# Mutating a nanobody against a VapC toxin

The target is a VapC family toxin from a type II toxin-antitoxin system of Actinomycetota.

Target sequence: MSAVYVVDAGAAVALARQWHDVDGDRFELFAPTLLRSQVLALLRREAATQGGDPATLLELAQSACRLPRRLLGDAVLRQTAWNLALSNEWESTYDAEYIALTQLHGTALVATDPDLRARAEGLVDVCSVADLIAP

Starting nanobody: EVQLQESGGGLVQAGGSLRLSCAASGRTFSTDPMGWFRQAPGKEREFVAEIFGSGSTTYYADSVKGRFTISRDNAKNTVYLQMNSLKPEDTAVYYCAAFDFGSRLRNYWGQGTQVTVSS

Here is the predicted structure of the unmutated complex.
Amino acid sequence: MSAVYVVDAGAAVALARQWHDVDGDRFELFAPTLLRSQVLALLRREAATQGGDPATLLELAQSACRLPRRLLGDAVLRQTAWNLALSNEWESTYDAEYIALTQLHGTALVATDPDLRARAEGLVDVCSVADLIAP
Amino acid sequence: EVQLQESGGGLVQAGGSLRLSCAASGRTFSTDPMGWFRQAPGKEREFVAEIFGSGSTTYYADSVKGRFTISRDNAKNTVYLQMNSLKPEDTAVYYCAAFDFGSRLRNYWGQGTQVTVSS
């Protein structure tokens, strides 16, 4: 049975760029449905600030959103994320969705966003994209 | 069974051109990235070029920019590498690769085709 990892938007984009190093026989990827919006926003911001071709970055965004085997947004996830944000006094549930999904289904969270990584410390195991794709 | 079959390799003089082809069978890759990698004797396999499903999103290694052009024909499930201004350092086994973003998240690799550039 393959290990399940939860990926944030930056990790999904990084993996899509490094598709030749991804081995889906070793692991499965999950994410909240929120991932779609955050990947799109991340790459739109990259296009606006760094001058990359918008059509190219949109295609990369679409590829990154195809990496998770499951995108989850059910009532259990939403309630778990709400409770997590409440108990940690976070004003937003967005990071909580990634952390909650990892608590419910994941071996570890693969995150590149520093704020998400910091919030996840002590709540779930956190690893890097490099750890995930290492031989 | 998914298979990638390279062709078009061979011996060519420096400054010459070759066109590699890679035909995929067993699965349609029209929405997936395909690419070319190479491995020279005693060296690690290195990235050469890649192309995403649209055919307009391409990336190249610095060592080949301006000389190599990747393209694809989705109707034929085939990716191409046009190699111009070839140099002896381009000598390598060239491998085609494709990635299944669908249900498997799996790379598929061809058997490789030898390209030898003589001075």

The site on the target includes helical residues W19 and H20, a second helical stretch from A55 to L67, and adjoining loops carrying G24, D25 and R69. Numbering runs sequentially along each chain, without an antibody scheme. All structures and binding outcomes here are predicted, not measured.

Each mutant is built on the best design so far, called the reference, and compared with it. Residues belong to the nanobody unless marked as the target's.

## G53D+S54D

In CDR2, G53 and S54 both hydrogen-bond to target E59. With two aspartates there, the mutant is a far poorer predicted binder. It has no reliable pose, plausibly because the new carboxylates repel the glutamate.

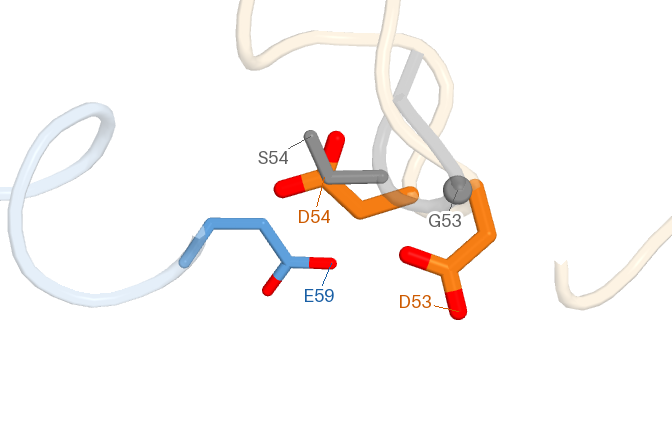
G53D+S54D beside target E59, with old side chains gray, new ones orange and target residues blue. Each close-up shows one of several predicted models, with close polar atoms joined by dashes; some don't hold up in repeat predictions, and the text doesn't count them.

## F99S+R106Y

In CDR3, F99 rests against target W19, V22 and L67, while R106 grazes target D25. The predicted effect is strongly negative, and no convincing complex forms. Losing the ring from a hydrophobic patch is a likely cause, though R106Y may contribute.

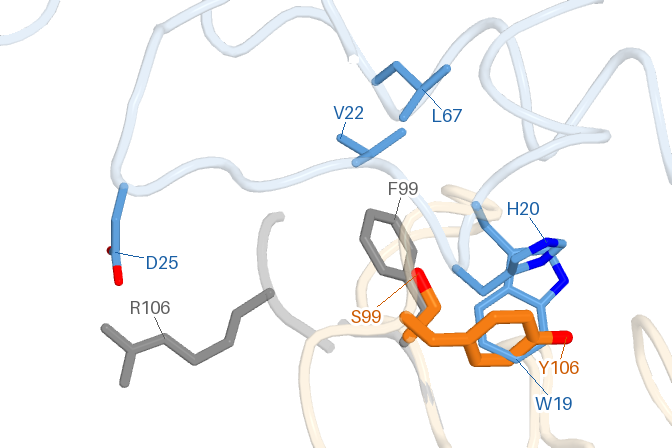
F99S+R106Y overlaid on the reference pose, with target W19, H20, V22, D25 and L67.

## T31D+T57V+N107V

The T31 backbone bonds to target R66, T57 contacts target T56 and E59, and N107 bonds to the target backbone at W19, H20 and V22. Predicted binding is about unchanged, so the reference stays. D31 keeps the backbone bond, and both valines give up hydrogen bonds but still pack, suggesting those bonds are dispensable.

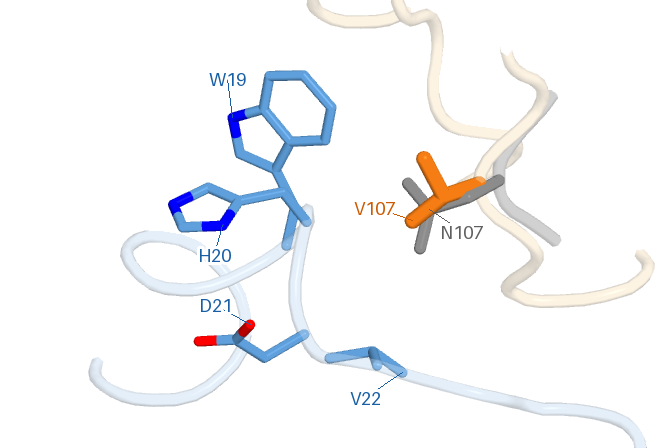
N107V beside target W19, H20, D21 and V22.

## S54Y+L105G

S54 hydrogen-bonds to target E59, and L105 in CDR3 lies against target L29 and L67. This pair is predicted to weaken binding. Y54 merely leans on the glutamate, and G105 retains only the backbone bond to target G24. Either loss could account for the decline.

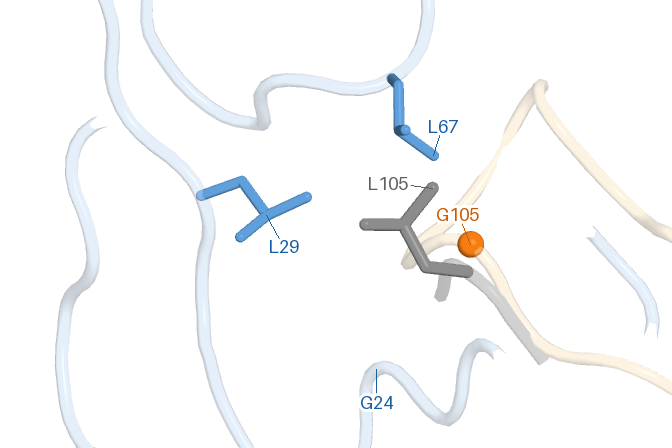
L105G with target G24, L29 and L67.

## T31A+G35A+E50N

T31 bonds to target R66 through its backbone; G35 brushes target W19, to which E50 hydrogen-bonds. The mutant performs much like the reference in silico and is not kept. A31 preserves the backbone bond, while A35 and N50 pack against the tryptophan, perhaps offsetting the lost hydrogen bond.

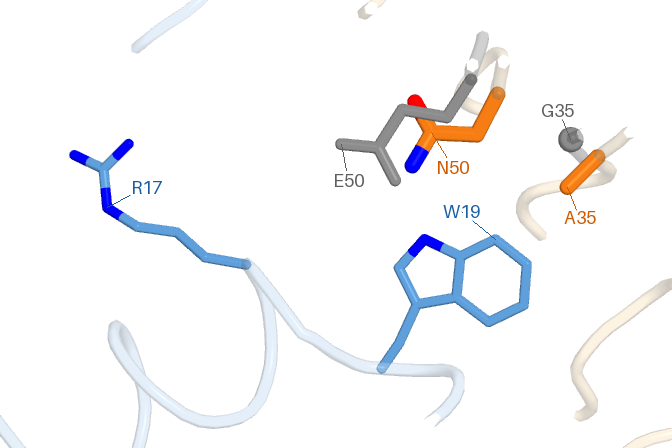
G35A+E50N near target R17 and W19.

## M34Q+F101Y+S103R

M34 hardly reaches target W19, F101 covers target A16, S63, R66 and L67, and the S103 backbone bonds to target R69. The predicted effect is neutral, leaving the reference in place. Y101 gains a bond to the backbone of target S63 while R103 makes no lasting contact, so gain and loss may cancel.

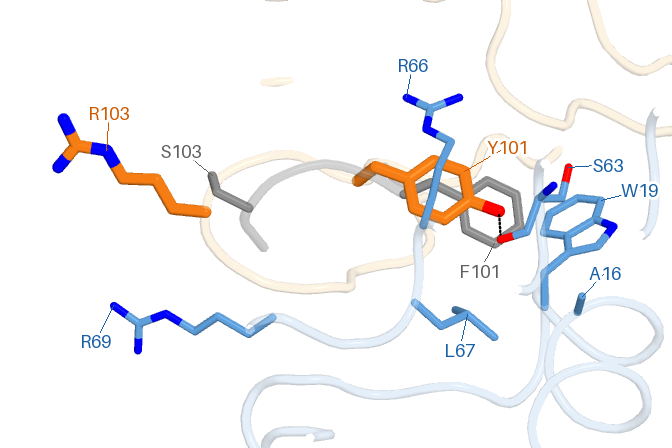
F101Y+S103R with target A16, S63, R66, L67 and R69.

## F52L+L105R+N107V

F52 in CDR2 contacts target E59 and S63, L105 meets target G24, L29 and L67, and N107 sits on target W19 and H20. The mutant is a better predicted binder and becomes the reference.

L52 keeps the contact with target E59, and V107 preserves the packing at its position. R105 retains the backbone bond to target G24 and adds bonds to the backbone of target R66 and L67. Arginine's long reach and hydrogen-bond donors suit exposed carbonyls, which may help, but this mutant isolates none of its mutations.

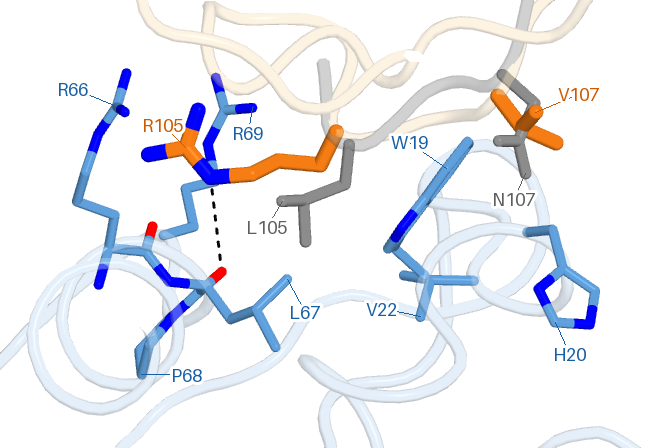
L105R+N107V with target W19, H20, V22 and R66 through R69.

## G35A+G53S+F101Y

G35 skims target W19, the G53 backbone bonds to target E59, and F101 lies across target S63, R66 and L67. By the model, this mutant is far less likely to bind, and its placement is uncertain. G35A and F101Y each appeared in neutral mutants, so suspicion falls on G53S: the loop may need glycine's flexibility.

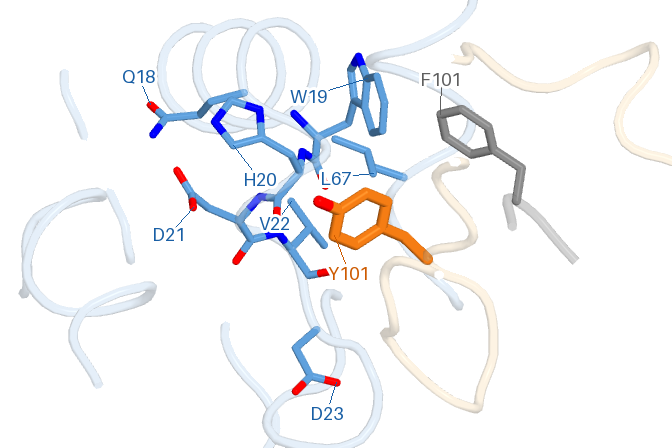
F101Y superimposed on the reference pose, with target Q18 through D23 and L67.

## L52K+F101I

L52 touches target E59, while F101 spans target S63, R66 and L67. The mutant underperforms badly in silico, yielding no trustworthy pose. Lysine may be costly to bury even near a glutamate, and branched isoleucine may fit poorly where a flat ring lay.

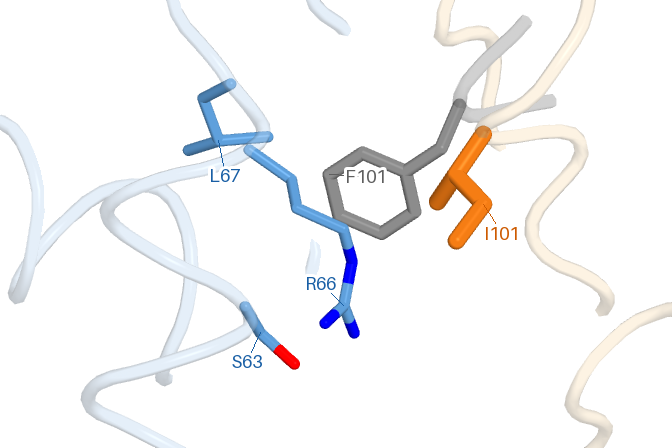
F101I beside target S63, R66 and L67.

## R105L+V107N

R105 bonds to the target backbone at G24, R66 and L67, and V107 rests on target W19 and H20. Reverting both is predicted to weaken binding sharply, with no dependable pose. What remains is the starting design plus F52L, so that mutation alone cannot explain the earlier gain; it appears to need R105, V107 or both.

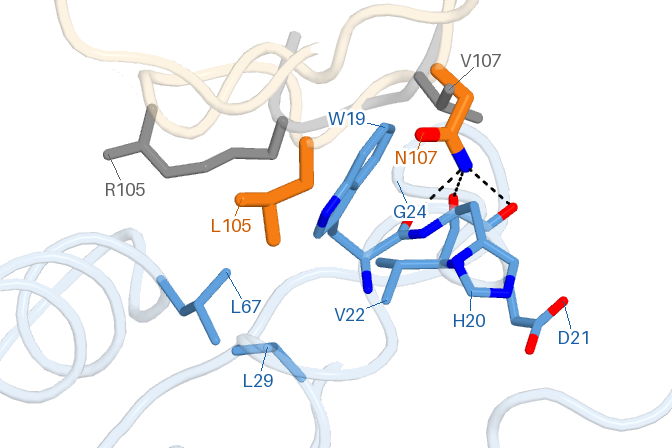
R105L+V107N with target W19, H20, G24, L29 and L67.

## T57Y+F99Y

T57 in CDR2 touches target T56 and bonds to target E59; F99 sits among target W19, V22 and L67. The predicted effect is positive, and both mutations enter the reference.

Y57 extends its packing to target L60 and bonds to target E59 through its backbone. L52 now reaches target L60 too, whereas Y99 keeps the same partners. Broader coverage of the helix by CDR2 is therefore the likelier explanation.

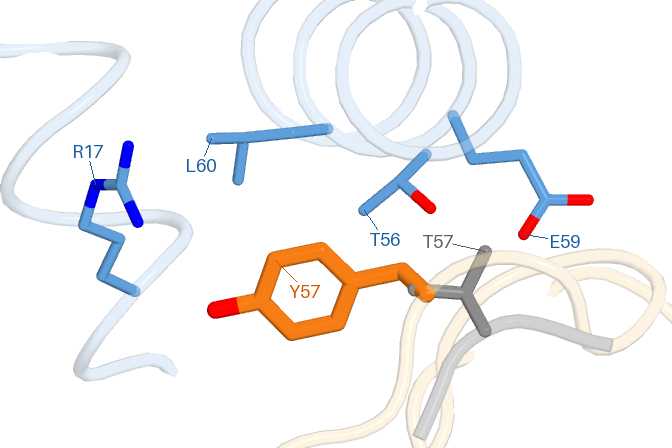
T57Y with target R17, T56, E59 and L60.

## Y57V+V107L

Y57 engages target T56, E59 and L60, while V107 now only grazes target W19 and H20. The result is a much poorer predicted binder. L107 packs against both its neighbors, but positions 57 and 52 lose target L60, and T31 loses its bonds to target R66. A looser hold on that helix may be responsible, though the larger leucine could also shift the fit.

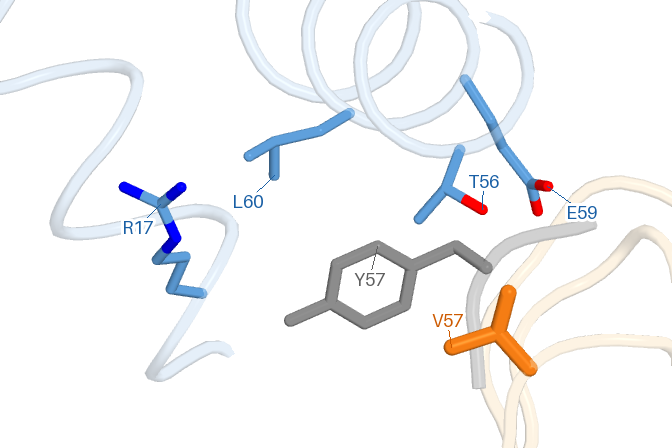
Y57V near target R17, T56, E59 and L60.

## S56G+Y57V+F101Y

S56 and Y57 together contact target A55, T56, E59 and L60, and F101 lies farther along that helix. This combination underperforms the reference in silico. Y101 bonds to the backbone of target S63, but G56 makes almost no contact and V57 misses target L60, again pointing to lost CDR2 coverage.

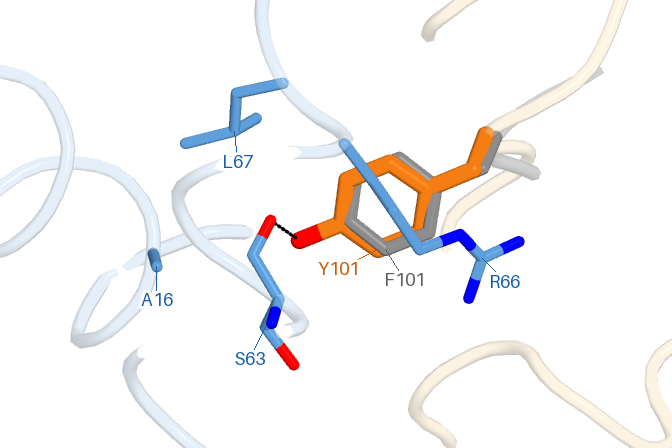
F101Y with target A16, S63, R66 and L67.

## L52F+R105L

L52 rests on target L60, and R105 bonds to the target backbone at G24, R66 and L67. Restoring the starting residues makes binding less likely, by the model. F52 touches more of the target, but L105 cannot make arginine's side-chain bonds, and D32 loses its salt bridge to target R66. Extra packing apparently fails to replace these polar contacts.

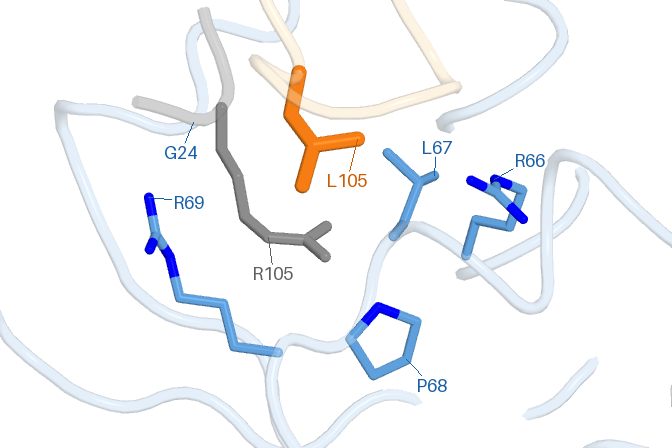
R105L beside target G24 and R66 through R69.

## L52S+A98R

L52 contacts target L60, while A98 in CDR3 scarcely meets target W19. The predicted effect is heavily negative. With no credible pose, contacts cannot explain it, but serine may leave a gap and arginine may crowd the base of CDR3.

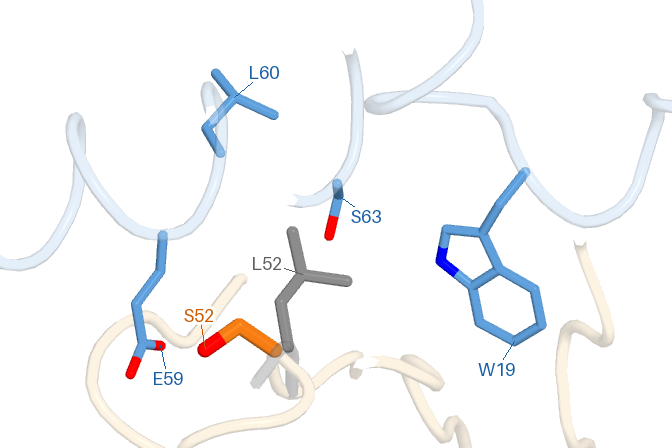
L52S placed on the reference pose, with target W19, E59, L60 and S63.

## F29D+Y99F

F29 in CDR1 has no stable target contact, and Y99 lies against target W19, V22 and L67. The mutant outperforms the reference in silico and replaces it. D29 forms a salt bridge to target R66, while T31 loses its bonds there, and F99 keeps the same packing. A second carboxylate beside that arginine is the likely benefit, although neither mutation is tested alone.

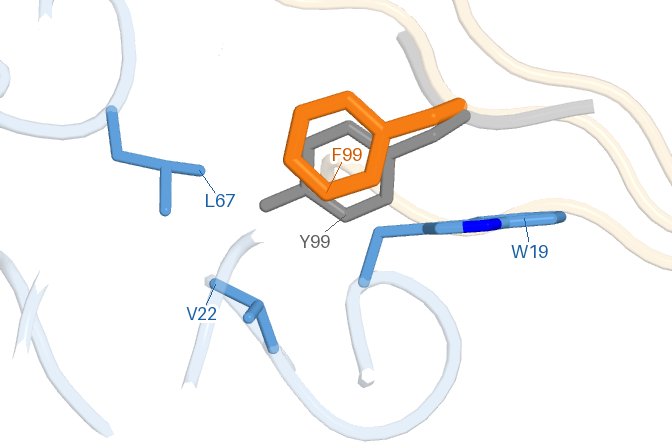
Y99F among target W19, V22 and L67.

## The resulting design

The best design carries F29D+F52L+T57Y+L105R+N107V. It is a far better predicted binder than the start, with a confidently modelled interface.

Final sequence: EVQLQESGGGLVQAGGSLRLSCAASGRTDSTDPMGWFRQAPGKEREFVAEILGSGSYTYYADSVKGRFTISRDNAKNTVYLQMNSLKPEDTAVYYCAAFDFGSRRRVYWGQGTQVTVSS

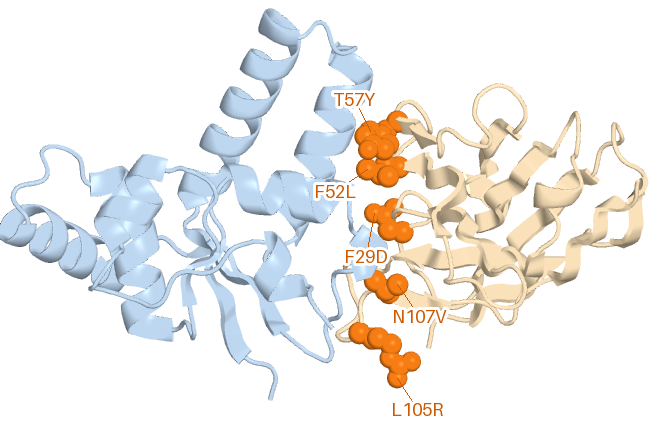
The final complex, with the target pale blue, the nanobody pale orange and side chains that differ from the start as orange spheres.

## What this target wants

The predictions favor an aromatic center: phenylalanine or tyrosine at 99 against target W19, V22 and L67, and a ring at 101 over target S63, R66 and L67. P33 and E50 also meet target W19, while F37 and V107 cover target H20.

Around this center, they favor acidic residues at 29 and 32 for target R66, and arginines at 104 and 105 for target D25, with the backbone of 105 bonded to target G24. In CDR2, small residues G53, S54 and S56 hydrogen-bond to target E59, while L52 and Y57 cover target L60. L52 is favored only in the company of R105 and V107.

Judging mostly from combined mutations, the predictions argue against acids near target E59, replacing G53, polar or charged residues at 52, shrinking Y57, and removing the ring at 99 or 101.